Interviewer: What is the target?

Designer: A DUF6843 domain-containing protein from Brevibacillus, or possibly one domain of it.

Interviewer: The target sequence is: MTIKTIVRIAIVWAILTVTGCSASNEKTNDLYLLPEGYEGIAYAFYNVKNAPPLTKEGDYDVYLMNEKGYFVTSTPDMEYGRITDKYYYIDKQGQRKPIQDGCVRALGTGGFSTSIGEPESIEIRYTGIEVTQTNCGKAFKEGENSTLAEDVDAVIDEILKEYEKASN

The starting minibinder is: EPGVTTEIRVEALDDDGIIVSLEMTDPAKGRRREFTFAVRVDEEDRAAILARFGGVTVRISRAVYKKLRRARNNKERTEILAAAAQ

A model of the two together, with the target as the first chain:
């Protein structure tokens, strides 16, 4: 191994590192459409059989939340990266009102999986936000003044009963 | 229940934050749950948490796991993590 060979390996490694950090993996680009007046936790659940695939609006994945504050899709996985999401209330006529960034905070991502027998395995991933109308500001963004705790496992159980049962 | 495990992994995020990943595995039922969140922490707590949990998967008690999953905000999450890191 010569010095010239070592330098070439290092250059290729640096190029691959830069390419691996391409812009396509840097942004979440999720569009949350919440029912008017919704307050609390909103989840998008991925990889759910018999759910519709995601729709796009420009470069954004659209989450049209139901009245229970969740959205379900058969799309296998979400995009990870820097949070660049947009948040709107949407009325029954489809009119949108932007939600101020101070009124929304990201909750994180999660997953549930089971391998109940070989022919069937379930893997659901999810991401979520909390929305407030009354506690907007820096404290809420940092997780203070949260008004809700919610058991996401109960929501997953409901989704599995509705969607995975139908797959048979 | 026997065989249920609860684990944590923490990664540094920027200069003032951490990414926290929780996992519960129940092999008897063939189930796994995971949850990941980011929090900002002060420098002292961040260093202690990363020293205890950073970069590797660590077994935690079900009580600590449940507290983290039930925490209402990042202040509670940070307090639970800092206490568990002692």
């Amino acid at each position: 191994m010569t010095i010239k060979t070592i330098v070439r390996i290092a250059i290729v490694w640096a190029i691959l590192t830069v390419t691996g950090c391409s812009a396509s993996n840097e942004k979440t680009n999720d569009l949350y459409l919440l029912p008017e007046g919704y307050e609390g936790i909103a989840y998008a659940f991925y990889n759910v059989k018999n759910a519709p695939p995601l729709t796009k609006e420009g470069d954004y994945d659209v989450y049209l939340m139901n009245e229970k504050g969740y959205f379900v899709t058969s799309t296998p996985d979400m995009e990870y990266g820097r949070i660049t999401d947009k948040y709107y209330y949407i009325d029954k006529q489809g009119q949108r009102k932007p939600i101020q960034d101070g009124c929304v905070r990201a909750l994180g991502t999660g997953g549930f999986s089971t391998s109940i027998g070989e022919p069937e395995s379930i893997e659901i991933r999810y991401t979520g936000i909390e929305v407030t109308q009354t506690n907007c500001g820096k404290a809420f963004k940092e997780g203070e003044n949260s008004t809700l705790a919610e058991d996401v496992d109960a929501v997953i159980d409901e989704i599995l009963k509705e969607y995975e049962k139908a797959s048979n | 229940e026997p065989g249920v495990t609860t684990e944590i992994r923490v990664e540094a995020l920027d200069d003032d934050g951490i990414i926290v990943s929780l996992e519960m595995t129940d092999p008897a039922k063939g189930r796994r749950r995971e949850f990941t969140f980011a929090v900002r922490v002060d420098e002292e707590d961040r260093a202690a948490i990363l020293a205890r949990f950073g970069g590797v998967t660590v077994r935690i008690s079900r009580a600590v796991y449940k507290k983290l999953r039930r925490a209402r905000n990042n202040k509670e999450r940070t307090e639970i993590l800092a206490a568990a890191a002692q």

Where does it sit?

Designer: Its third strand pairs with the target strand around Thr109 to Ser113, while a loop and helix meet the target near Glu142. All structures and outcomes here are computed, with no measured affinities behind them.

Interviewer: The first trial puts phenylalanine in place of Arg31 and methionine in place of Phe37, on that third strand. Arg31 packs against target Phe112; Phe37 grazes target Leu107 and Gly108. Is the target predicted to be held more firmly?

Designer: No, less firmly. No reliable pose emerges, so the contacts offer no explanation.

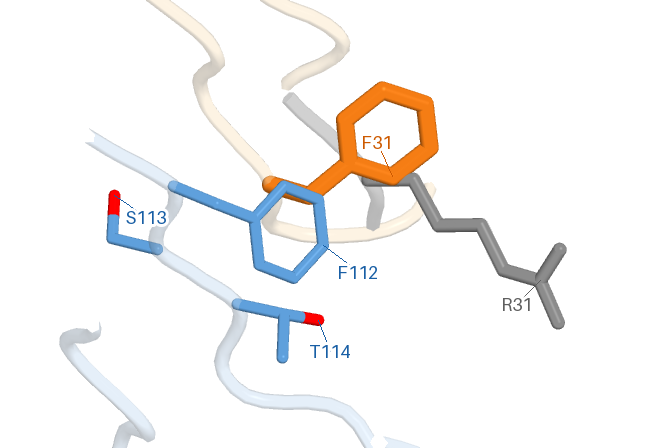
Phenylalanine in place of Arg31 near target Phe112, Ser113 and Thr114, with the old side chain gray, the new orange and the target blue. Only one of the repeated predictions is pictured each time, with dashes for its possible hydrogen bonds; the text follows the consensus of the predictions, so the two can differ.

Interviewer: Loop residue Lys29 brushes target Thr114 and Ile116. Any predicted penalty from proline in its place?

Designer: None, and no bonus either. Proline makes no lasting contact, suggesting the lysine contributes little.

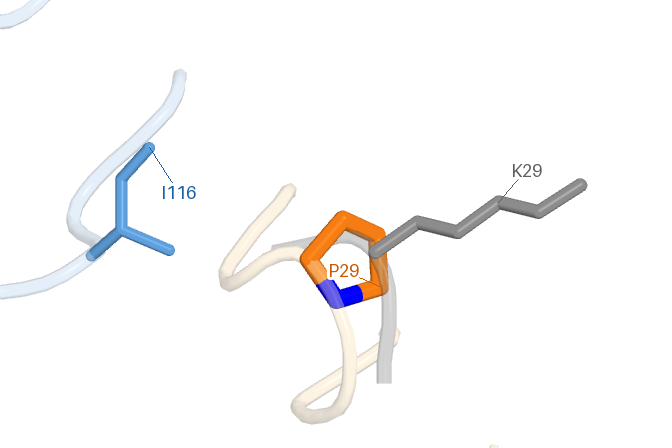
Proline in place of Lys29, near target Ile116.

Interviewer: Loop residue Asn73 rests on target Gly143 and Glu144; Arg77, in the third helix, lies near target Arg105. Would aspartate and glutamate in their respective places mature predicted affinity?

Designer: No, it stays flat. Asp73 keeps Gly143, and Glu77 approaches Glu144, perhaps trading one repulsion for another.

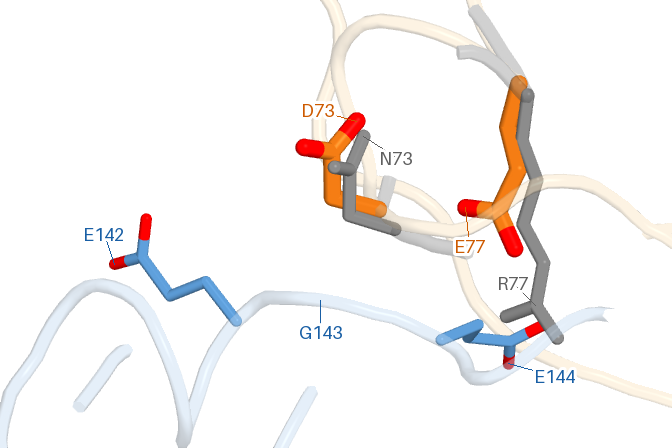
Aspartate in place of Asn73 and glutamate in place of Arg77 near target Glu142 to Glu144, with the old binder overlaid on the new pose.

Interviewer: Phe35, on the pairing strand, packs against target Thr109 and Tyr126. Is glutamine in its place likely to harm binding?

Designer: No, the predicted benefit is large, and this becomes the working design. Glutamine only skims target Thr109 and Gly110, but the binder shifts: its Arg40 reaches Glu142, Arg69 forms a salt bridge with Asp153, and Arg72 bonds to Leu148. The bulky ring may have prevented that seating.

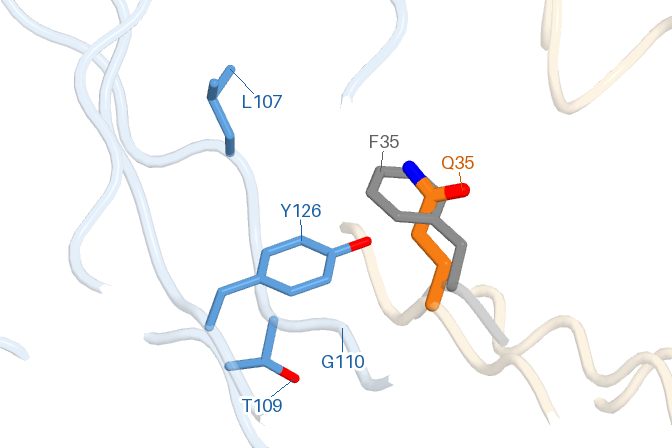
Glutamine in place of Phe35, near target Leu107, Thr109, Gly110 and Tyr126.

Interviewer: That loop residue, Arg72, hydrogen-bonds backbone to backbone with target Leu148. Does proline in its place give a firmer predicted grip than the working design's?

Designer: Yes, firmer, and it is kept. Proline packs against target Thr147, and binder Asn73 gains a hydrogen bond to Ser146's backbone. A stiffer loop may position that neighbor better.

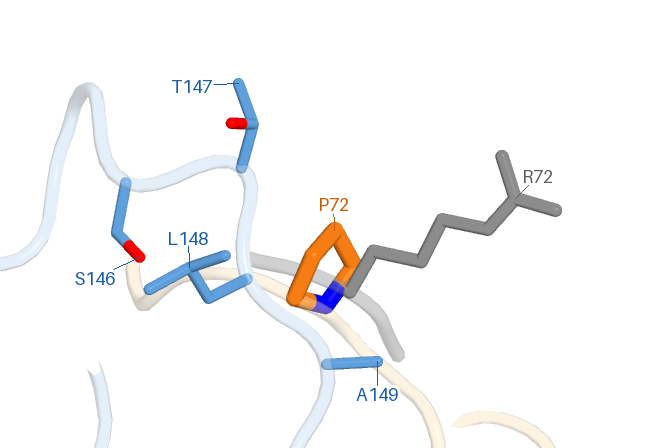
Proline in place of Arg72, beside target Ser146 to Ala149.

Interviewer: Strand residue Arg33 lies against target Phe112, hydrogen-bonds to Tyr126 and forms a salt bridge with Asp153. Any modelled cost from serine in its place?

Designer: Yes, a penalty. Serine hardly reaches Phe112 or Asp153, probably lacking both the length and the charge.

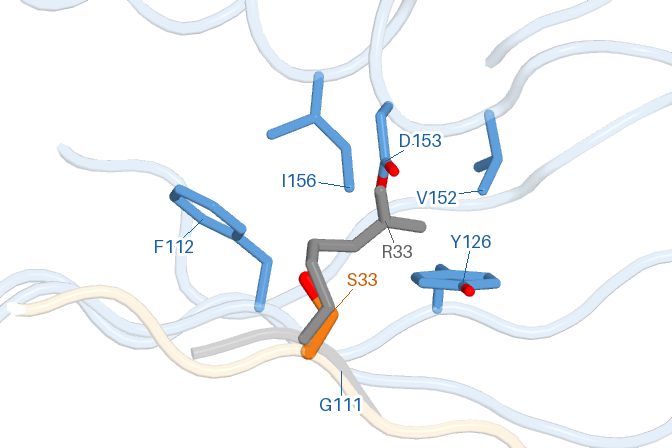
Serine in place of Arg33, near target Phe112, Tyr126 and Asp153.

Interviewer: Next come aspartate in place of Glu34, whose backbone pairs with target Gly111, and proline in place of Asn74, which hydrogen-bonds from the third helix to the backbones of target Glu142 and Gly143. Do they mature predicted affinity?

Designer: No, they erode it sharply. Asp34 keeps the pairing and adds a salt bridge to target Arg125, but Pro74 loses its hydrogen bonds. Proline has no backbone NH to donate, making it the likelier cause, though the mutations come together.

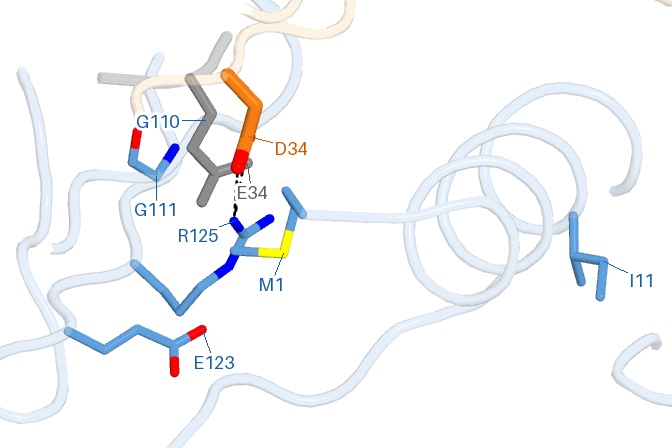
Aspartate in place of Glu34, near target Gly110, Gly111 and Arg125.

Interviewer: Gly17 and Ile19, on the second strand, have no stable target contacts. Are histidine and valine in their respective places likely to be harmful?

Designer: No, the prediction improves, and both join the working design. His17 hydrogen-bonds to target Glu142, Val19 packs against target Ala10, and binder Arg40 moves its salt bridge from Glu142 to Glu144. The broader footprint may help, but neither mutation can be credited alone.

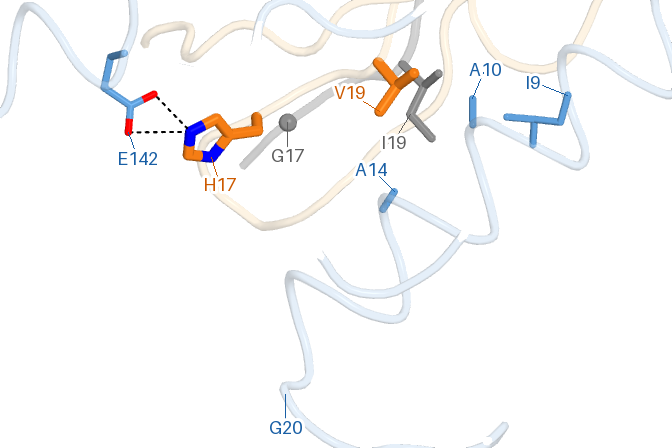
Valine in place of Ile19 and histidine in place of Gly17, near target Ala10 and Glu142.

Interviewer: Now serine in place of Arg33, which touches target Phe112 and Asp153, comes with lysine in place of Arg40, which touches target Glu142 and Glu144 from the same strand. Is the modelled hold firmer?

Designer: No, weaker. Both salt bridges disappear, although Lys40 still meets Glu142. Serine already hurt alone, so the lysine's share is unclear.

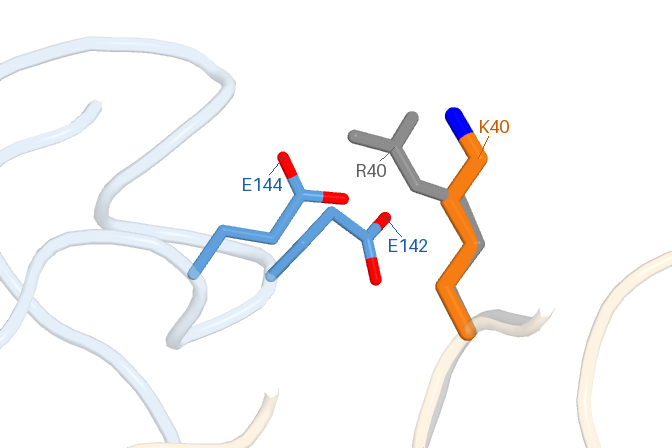
Lysine in place of Arg40 near target Glu142 and Glu144, with the old binder overlaid on the new pose.

Interviewer: Any predicted penalty from aspartate in place of Glu34, which pairs with target Gly111, plus alanine in place of Glu43, in the first helix with no regular contact?

Designer: None, nor any gain. Asp34 again keeps the pairing and reaches target Arg125; Ala43 stays clear. That strengthens the suspicion against Pro74.

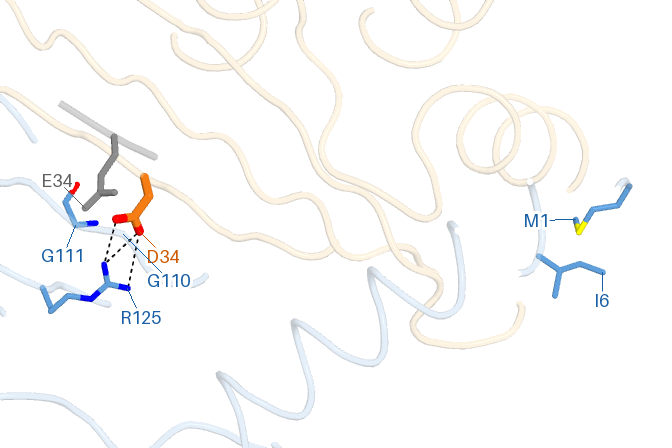
Aspartate in place of Glu34, beside target Gly110, Gly111 and Arg125.

Interviewer: Lys29 now only grazes target Thr114. Would leucine in its place mature computed affinity?

Designer: No, it stays level. Leucine merely brushes Thr114 and Ile116, probably too lightly to bury much hydrophobic surface.

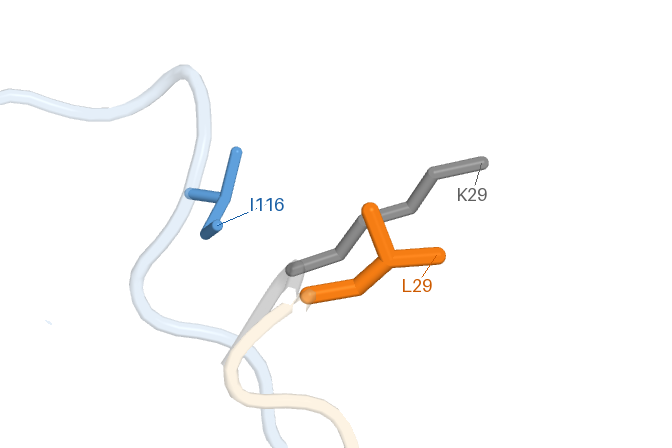
Leucine in place of Lys29, near target Ile116.

Interviewer: Is serine in place of Asn74, which bonds to the backbones of target Glu142 and Gly143, likely to be harmful?

Designer: No, it is predicted to be neutral. Serine preserves the backbone bond with Gly143 and directs its side chain there too, so a small polar residue apparently suffices.

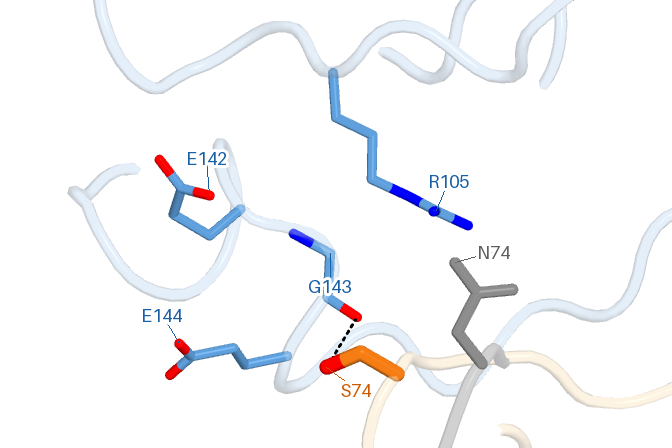
Serine in place of Asn74, near target Arg105 and Glu142 to Glu144.

Interviewer: Arg40 lies against target Glu142, near Lys138, and forms a salt bridge with Glu144. Does phenylalanine in its place tighten predicted binding?

Designer: No, it loosens it greatly. The ring scarcely meets either glutamate. Losing the salt bridge probably outweighs any relief from Lys138's like charge.

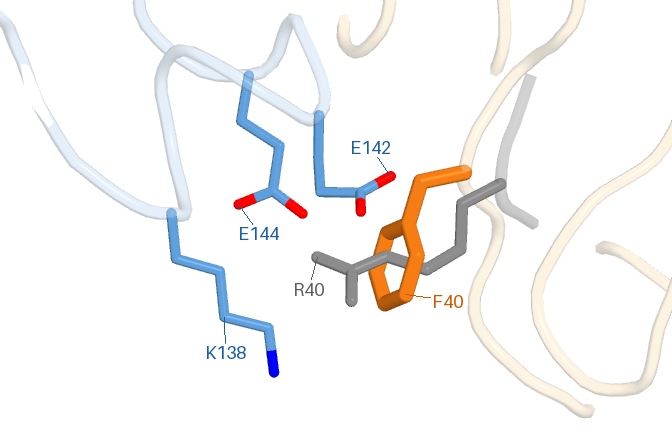
Phenylalanine in place of Arg40, near target Lys138, Glu142 and Glu144.

Interviewer: Any computed penalty from glutamine in place of Asn74, at that same Glu142 and Gly143 backbone of the target?

Designer: Yes, a large one. Glutamine packs against Glu142 without the hydrogen bonds, and binder Asn73 loses Ser146. The extra methylene seems too much where asparagine and serine fit.

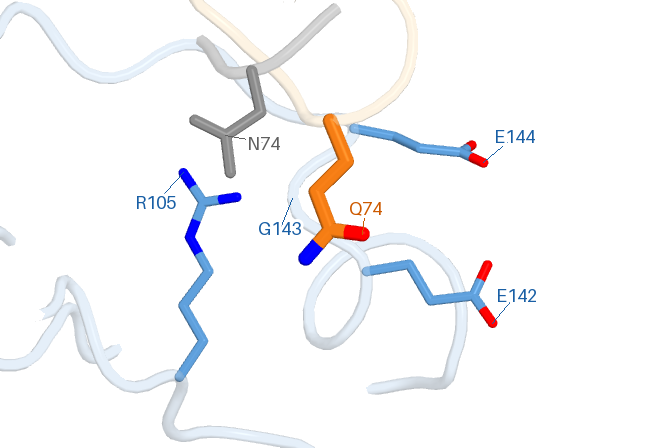
Glutamine in place of Asn74, near target Arg105 and Glu142 to Glu144.

Interviewer: Gly30, opening the pairing strand, bonds backbone to backbone with target Ser115. Would lysine in its place mature predicted affinity?

Designer: No, it erodes it severely. Lysine adds contacts with target Ile116 and a salt bridge to Glu118, which don't explain the loss. The pose shifts and binder Asn73 loses packing, so glycine's flexibility may matter.

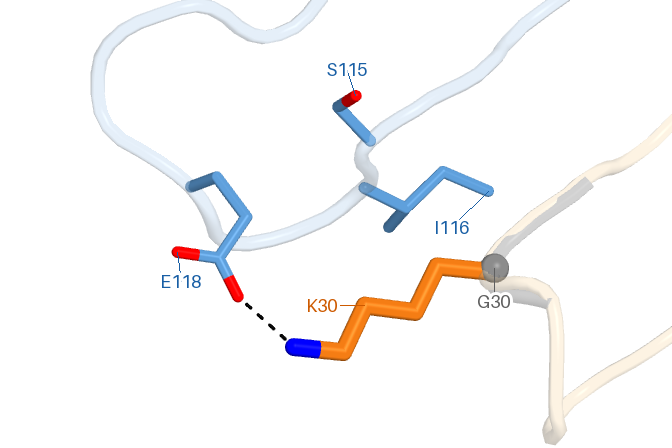
Lysine in place of Gly30, near target Ser115, Ile116 and Glu118.

Interviewer: Glu34 pairs with target Gly111, and Pro72 lightly touches target Ser146, Leu148 and Ala149. Are alanine and leucine in their respective places likely to be harmful?

Designer: Yes, predicted binding falls steeply. There is no dependable pose, leaving the cause unresolved.

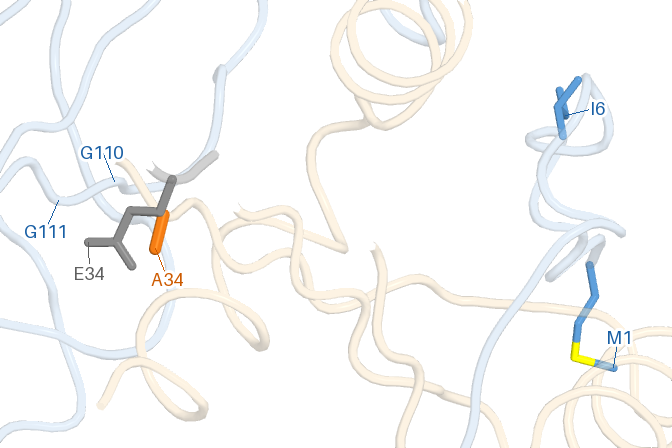
Alanine in place of Glu34, near target Gly110 and Gly111.

Interviewer: Which design is best overall?

Designer: The one carrying His17, Val19, Gln35 and Pro72, predicted to bind far better than the start, with a confidently modelled interface.

Its sequence is: EPGVTTEIRVEALDDDHIVVSLEMTDPAKGRRREQTFAVRVDEEDRAAILARFGGVTVRISRAVYKKLRRAPNNKERTEILAAAAQ

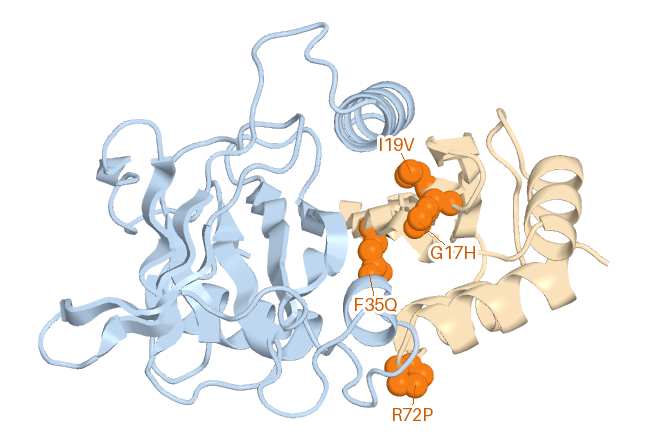
The final complex, target pale blue and binder pale orange, with side chains that differ from the start as orange spheres.

Interviewer: What does this target want from a binder?

Designer: The predictions favor backbone pairing from binder Gly30, Arg32, Glu34 and Thr36 to target Ser115, Ser113, Gly111 and Thr109. Around it, they favor long, positive side chains: binder Arg33 and Arg69 at target Asp153, and Arg40 at Glu144. Elsewhere on the binder, they prefer glutamine over phenylalanine at 35, proline at 72, asparagine or serine at 74, and His17 with Val19 as a pair. They argue against lysine at 30, serine at 33, phenylalanine at 40, and glutamine or probably proline at 74.